An arginine juts from a helix of acylphosphatase, the target here, with a second arginine one turn away and a leucine beside it. Facing this patch is a helical minibinder of 88 residues.

The target sequence: MAASVRLVSVDYEVFGKVQGVFFRKNTKRTADRLGLVGWVKNEVKSRPGQAALKTVVGQVQGEETKVSIMKKWLRETGSPKSKITDAHFRNESIIDRLEFASFDIRK

The starting binder: MTYEEKAEKLLREVSELGRRYVERYGGAEKLIKKFEKKMRKLIKKLKKAKDEDVKDELTDQVNNTRLDFVIKIANLEKEKEKELAKNQ

Folding the sequences together gives this model.
């Protein structure tokens, strides 16, 4: 009996020098290469008495091994000019089917 | 980090993953050398490039080569673990 493909969904947020460094472009490139779907967006958070926090957020879905590889890329690699200080992954779950048709950059 | 520094880091990651595979399971030396050679050729081109669009494209190719290697190693590990389970 053939093993079934396990699909995973995970939400992410990446911290550091990650805006203005082509991070979203390279996230899409990497996701597309791995056959993953979802989305990526720049996020700006106001903080009282501090500079705004600029992060990259999104959701990625696909085959379990490929999502694992993508998570490592988001945590450790990023775009060439980025400097990642942290990455958070939330709502990680096994899903029955993909919820997106492609991987897209949102504005 | 520069384009070149990022690419060199990715090559080190391929070499480290390859070394760990050989230590655990043995074999695959030809595959590892093939990917390292391909990445070294890309990095050589990257170091000579002056146009930002060319550097971006070459760095993308380095990343894609690493991703292909990681996938191939994952598949080999699965096969080796299956073999080890048969010998229990």
């Amino acid at each position: 009996m053939a093993a079934s493909v396990r699909l995973v969904s995970v939400d992410y947020e990446v911290f550091g020098k990650v805006q203005g460094v082509f991070f979203r472009k390279n996230t899409k490139r990497t996701a597309d290469r791995l056959g993953l779907v979802g989305w990526v967006k720049n996020e700006v958070k106001s903080r009282p008495g501090q500079a705004a926090l600029k992060t990259v957020v999104g959701q990625v879905q696909g085959e379990e091994t490929k999502v694992s590889i993508m998570k490592k890329w988001l945590r450790e690699t990023g775009s060439p000019k980025s400097k990642i200080t942290d990455a958070h992954f939330r709502n990680e779950s096994i899903i029955d089917r993909l919820e997106f048709a492609s991987f897209d950059i949102r504005k | 980090m520069t384009y070149e520094e990022k690419a060199e880091k990715l090559l080190r990651e391929v070499s480290e993953l390859g070394r760990r595979y050989v230590e655990r399971y043995g074999g695959a030396e030809k595959l590892i050398k093939k990917f390292e050679k391909k990445m070294r050729k890309l990095i050589k081109k990257l170091k000579k490039a002056k146009d930002e669009d060319v550097k971006d494209e070459l760095t993308d190719q380095v990343n894609n080569t690493r991703l292909d290697f990681v996938i191939k190693i994952a598949n080999l590990e699965k096969e080796k673990e299956k073999e080890l389970a048969k010998n229990q």

All structures and binding effects below come from computation rather than measurement. Each round makes one or more swaps in the binder and compares the variant with the parent sequence, meaning the best design so far.

Could D68W give the binder a tighter hold? Asp68, on its third helix, forms a salt bridge with target Arg33. No, the predicted hold is far looser. No reliable bound arrangement emerges, but losing the charge pair and adding a bulky ring probably both hurt.

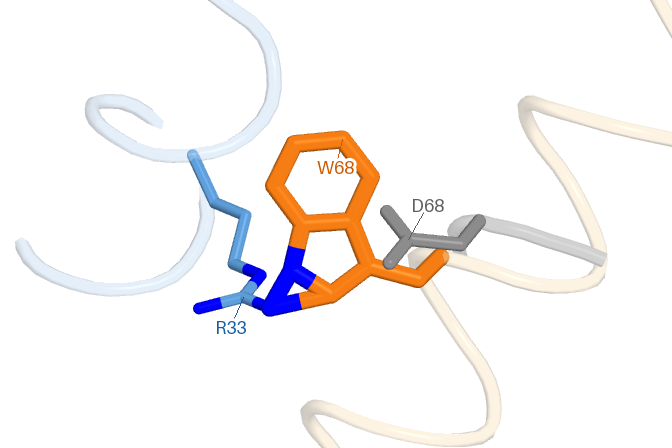
D68W beside target Arg33, with the old side chain gray, the new one orange and target residues blue. The close-ups each come from a single predicted structure, whose polar contacts are dashed; the text counts only contacts that most of the models share.

Does Y3L bring stronger binding than the parent sequence? Tyr3, on the binder's first helix, rests against target Pro80 and Lys81. No, modelled binding weakens. Leu3 finds no lasting contact and the binder shifts, suggesting that leucine cannot replace the ring against this loop.

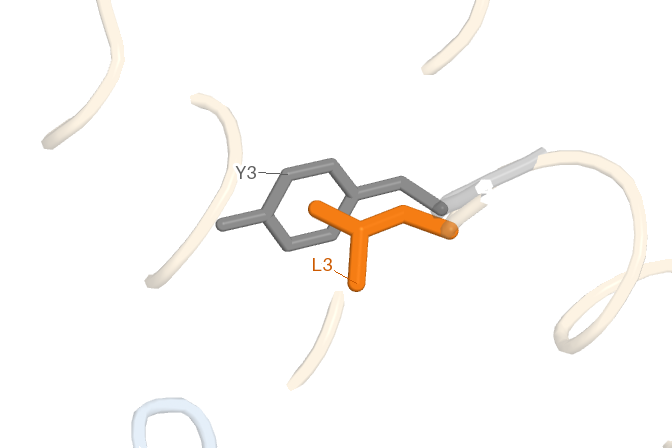
Y3L, with the old binder laid onto the new pose and no target residue near enough to draw.

Would a D68E variant bind better or worse? It lengthens the binder acid that pairs with target Arg33. Worse; predicted binding drops. Glu68 has no steady partner, while binder Asp60 and Asn64 make new polar contacts with that arginine. Reach apparently matters as well as charge.

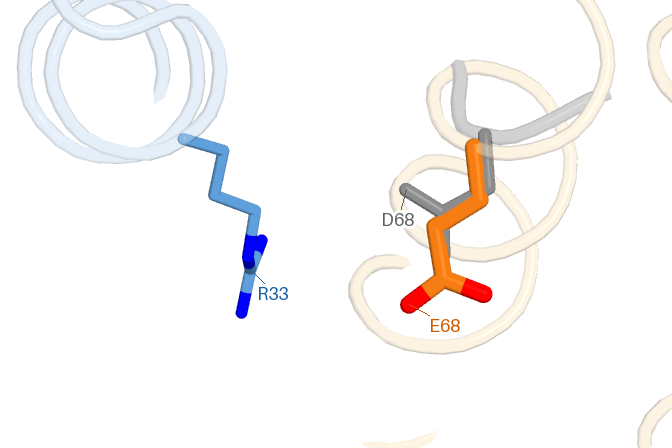
D68E beside target Arg33.

What happens to binding with D56S? Asp56, on the binder's third helix, forms salt bridges with target Lys25 and Arg29. It is predicted to go down. Ser56 only grazes target Pro80 and Lys81, and a new bridge from binder Lys78 to target Glu63 seems not to cover the loss.

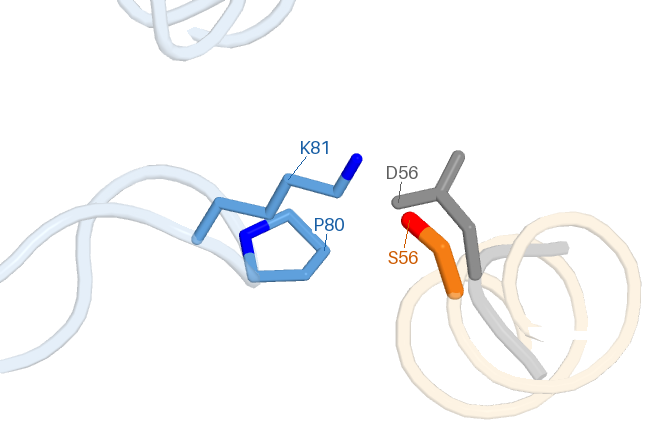
D56S near target Pro80 and Lys81, with the old binder laid onto the new pose.

If the N64Q variant were made, would it lose grip? Asn64, midway along the binder's third helix, lies against target Arg33. Yes, its computed grip loosens sharply. The variant cannot be placed with confidence, so contacts do not explain why one extra methylene costs so much.

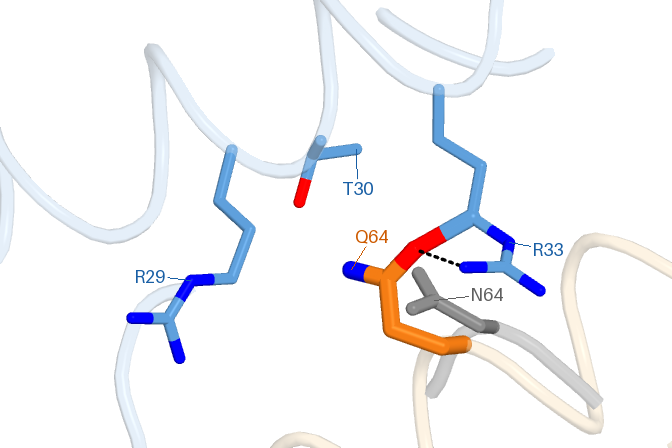
N64Q with target Arg29, Thr30 and Arg33.

Is D56N worth making? It keeps the shape of binder Asp56 without the charge that pairs with target Lys25 and Arg29. Probably not; binding is predicted to fall. Asn56 merely brushes target Pro80, so it likely gives up the bridges and offers little in return.

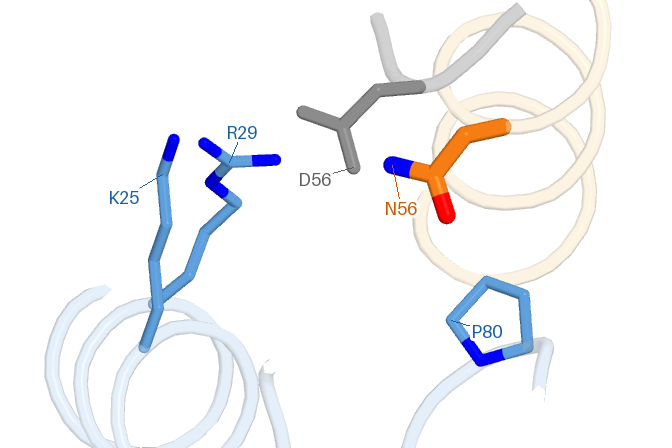
D56N with target Lys25, Arg29 and Pro80.

Could D56Y tighten the hold? An aromatic ring replaces the same acid that bridges to target Lys25 and Arg29. No, the predicted hold stays similar. Tyr56 settles against target Phe22, Pro80 and Lys81 and hydrogen bonds to Asn26, which plausibly offsets the lost bridges. The swap is not kept.

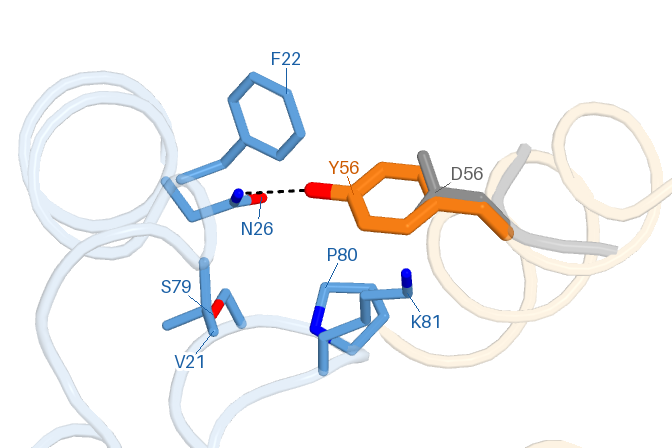
D56Y among target Phe22, Asn26, Pro80 and Lys81, with the old binder laid onto the new pose.

Do D56E and E57D together strengthen binding? Binder Asp56 pairs with target Lys25 and Arg29, while its neighbor Glu57 hardly reaches Arg29. No, computed binding weakens greatly. Charge is conserved, so geometry may be responsible, but there is no dependable pose and neither swap can be blamed alone.

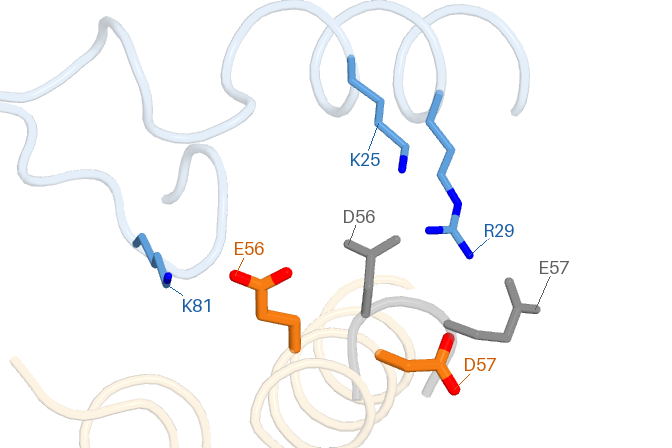
D56E and E57D with target Lys25, Arg29 and Lys81.

Suppose you could order the L10R variant: would it bind better or worse? Leu10, on the binder's first helix, just grazes target Thr77. Better; predicted binding improves. Arg10 hydrogen bonds to the backbone of target Glu76. The binder shifts, its Tyr3 leaving the target loop as its Asp56 pairs with target Lys81 and its Asn63 meets target Thr77. A long hydrogen bond donor may favor this new seating, and the variant becomes the parent sequence.

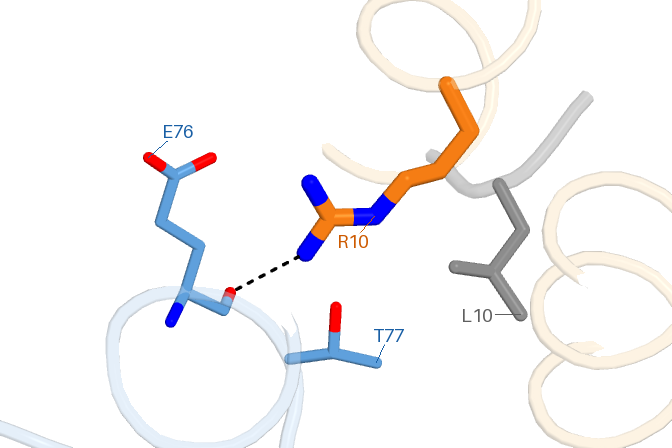
L10R with target Glu76 and Thr77.

What does I32V do to binding? Ile32, on the binder's second helix, has no regular contact with the target. Binding is expected to stay put. Val32 makes none either, which probably explains the indifference, and the parent sequence stands.

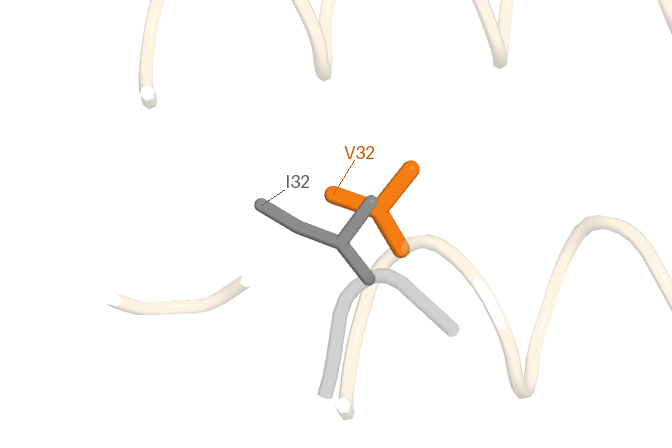
I32V, with no target residue near enough to draw.

Would N64M loosen the binder's grip? In the parent sequence, Asn64 lies against target Arg33 and hydrogen bonds to it. No, the modelled grip tightens greatly. Met64 lies across both Arg29 and Arg33 of the target. Arginine has a hydrocarbon stem beneath its charged tip, and flexible, nonpolar methionine probably suits these stems in a way the similarly sized but polar glutamine does not. The swap is carried forward.

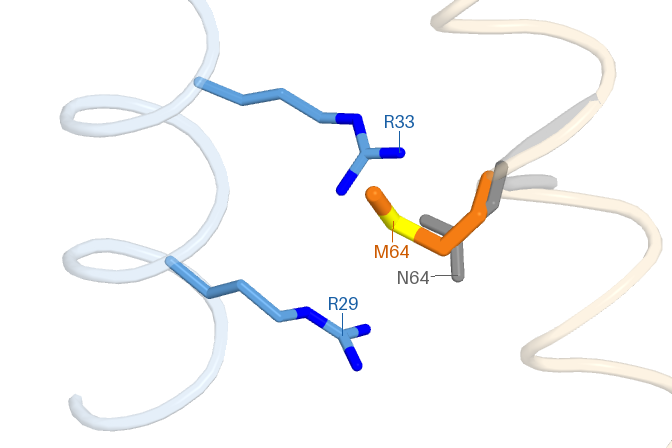
N64M with target Arg29 and Arg33.

Are D68K and I71R worth making together? Binder Asp68 bridges to target Arg33, and Ile71, a turn further along, touches target Leu34. Probably not; binding is predicted to fall steeply. No convincing complex appears. Two positive charges beside an arginine and a leucine seem a poor match, though their effects are not separated.

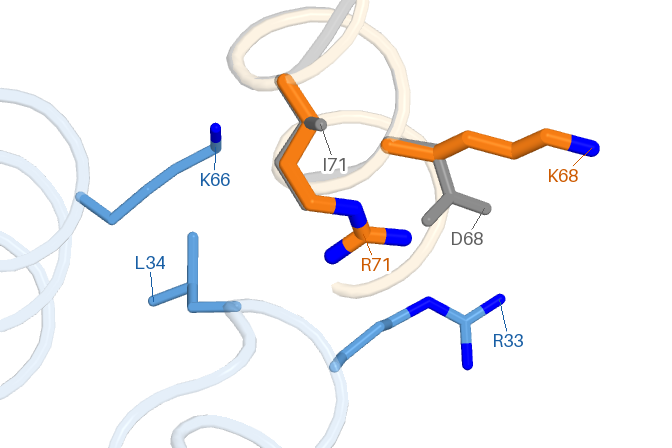
D68K and I71R near target Arg33, Leu34 and Lys66, with the variant laid onto the earlier design's pose.

Could E77R give a tighter hold? Glu77, on the binder's third helix, has no steady partner on the target. No, the computed hold is much the same. Arg77 also finds none, so the charge reversal presumably goes unfelt, and it is not kept.

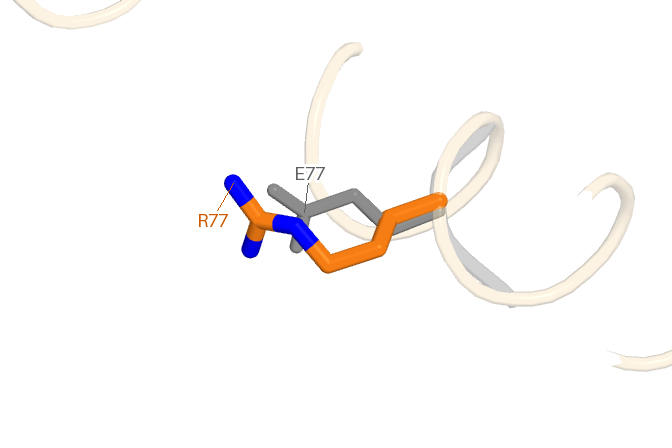
E77R, with no target residue close enough to show.

Does D60Y bring stronger binding? Asp60, on the binder's third helix, now forms a salt bridge with target Arg29. No, predicted binding is far weaker. Tyr60 touches and hydrogen bonds to that arginine, but binder Met64 loses contact with it, and binder Leu67 leaves target Thr30. The ring seems to disturb its neighbors as well as removing a charge pair.

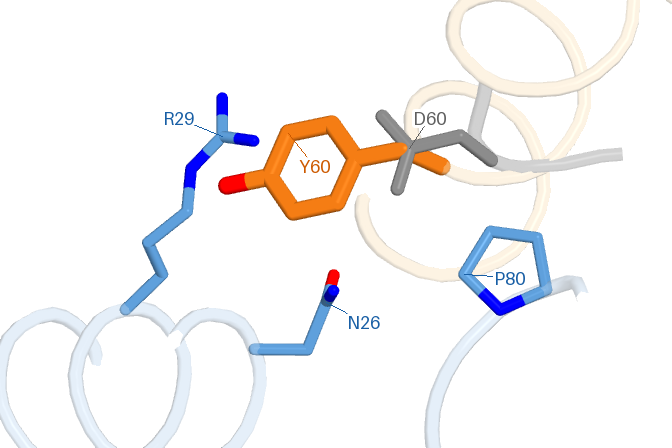
D60Y with target Asn26, Arg29 and Pro80.

Would an M64E variant bind better or worse than the parent sequence? Binder Met64 covers target Arg29 and Arg33. Worse; modelled binding drops. Glu64 forms salt bridges with both arginines, yet nonpolar packing appears to be worth more here, perhaps because a carboxylate is costly to strip of water.

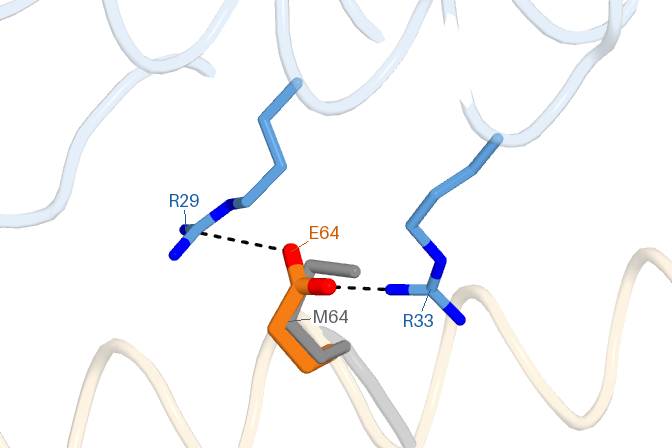
M64E with target Arg29 and Arg33.

What happens to binding with D68M? This puts methionine where binder Asp68 pairs with target Arg33. It is predicted to go down a long way. Met68 scarcely meets the arginine, again suggesting that this position depends on a short acid.

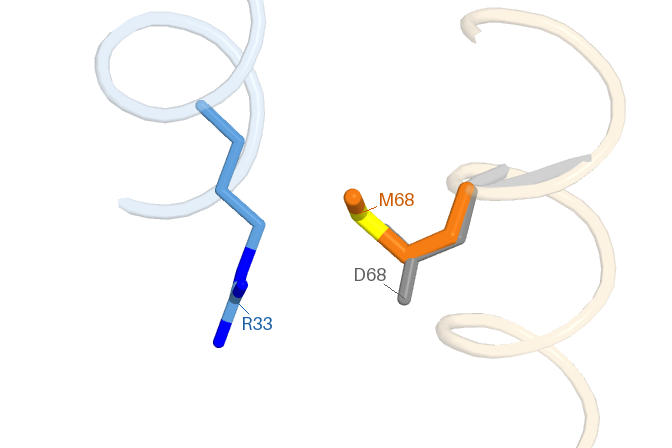
D68M beside target Arg33.

If L67E and D68M were combined, would the binder lose grip? Its Leu67 sits against target Thr30 and Arg33, and its Asp68 bridges to that arginine. Yes, the expected grip is far looser. No trustworthy pose results. Burying an acid at position 67 could be costly, but D68M alone already fares badly, so the share of L67E is unknown.

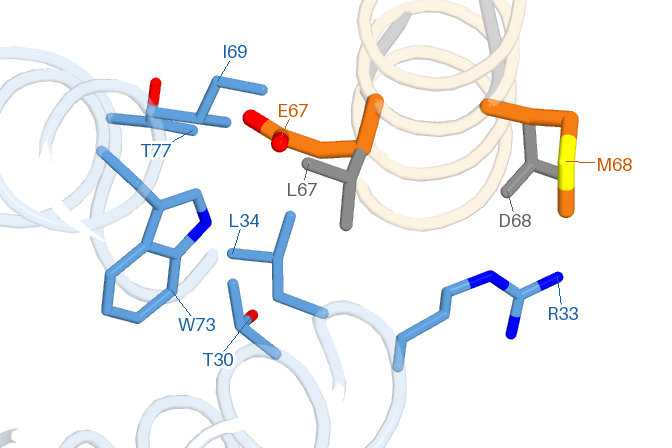
L67E and D68M near target Thr30, Arg33 and Leu34, with the variant laid onto the earlier design's pose.

Is V70S worth a try? Val70, on the binder's third helix, leans on target Ile69. Probably, yes; a gain in binding is predicted. Ser70 keeps that contact, and binder Leu67 now also reaches target Leu34. The smaller side chain may let the helix settle closer. The swap joins the parent sequence.

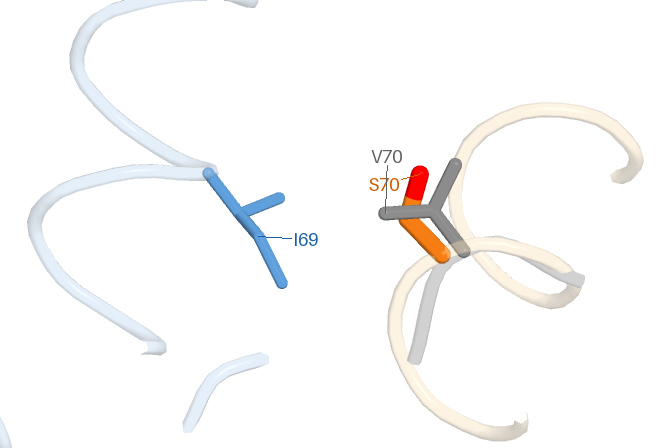
V70S beside target Ile69.

Could Y3K and V14G together tighten the hold? In the parent sequence, neither Tyr3 nor Val14 on the first helix keeps contact with the target. Yes, the predicted hold is tighter. Lys3 brushes target Pro80, which gains a contact with binder Asp60 and loses a backbone hydrogen bond from binder Lys6. Gly14 stays clear of the target. Binder Arg66 no longer sits near target Lys72, which may ease repulsion. Neither swap can take the credit alone, and both are kept.

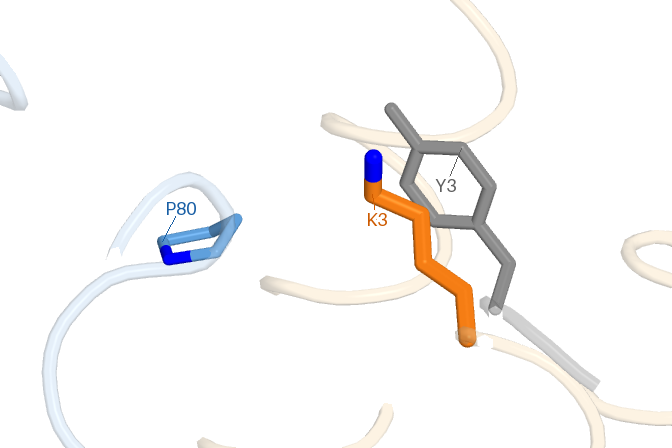
Y3K beside target Pro80.

The best design overall carries Y3K, L10R, V14G, N64M and V70S. It is predicted to bind far better than the start, and its interface is modelled with confidence.

Its sequence: MTKEEKAEKRLREGSELGRRYVERYGGAEKLIKKFEKKMRKLIKKLKKAKDEDVKDELTDQVNMTRLDFSIKIANLEKEKEKELAKNQ

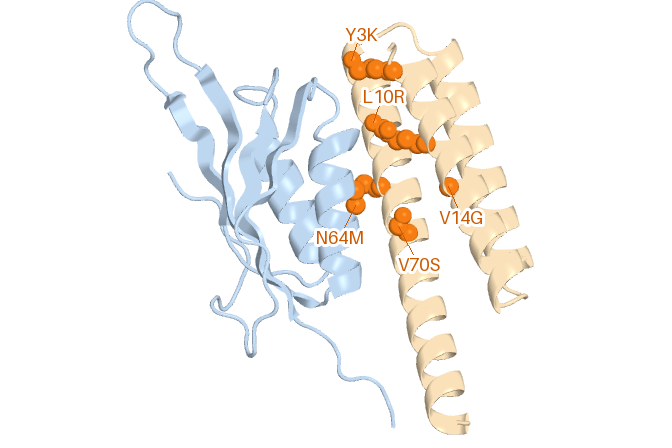
The whole final complex, with the target pale blue, the binder pale orange and side chains that differ from the start as orange spheres.

The predictions favor a binder whose third helix meets target Arg29 and Arg33 with both charge and nonpolar surface. Binder Asp60 and Asp68 supply the salt bridges, while Met64 between them lies on both arginines. Nonpolar Leu67 and Ile71 extend that binder face over target Leu34, and at position 70 serine is preferred to valine against target Ile69.

At the edge, the models favor arginine at binder position 10, which ends up against target Thr77, and Lys3 with Gly14 as a pair. Binder Asp56 finishes paired with target Lys81; in the starting pose, tyrosine serves about as well there, but small neutral residues do not. The predictions argue against replacing Asp68, even with glutamate, against tyrosine at 60, against glutamine or glutamate in place of methionine at 64, and against positive charges at 68 and 71 together.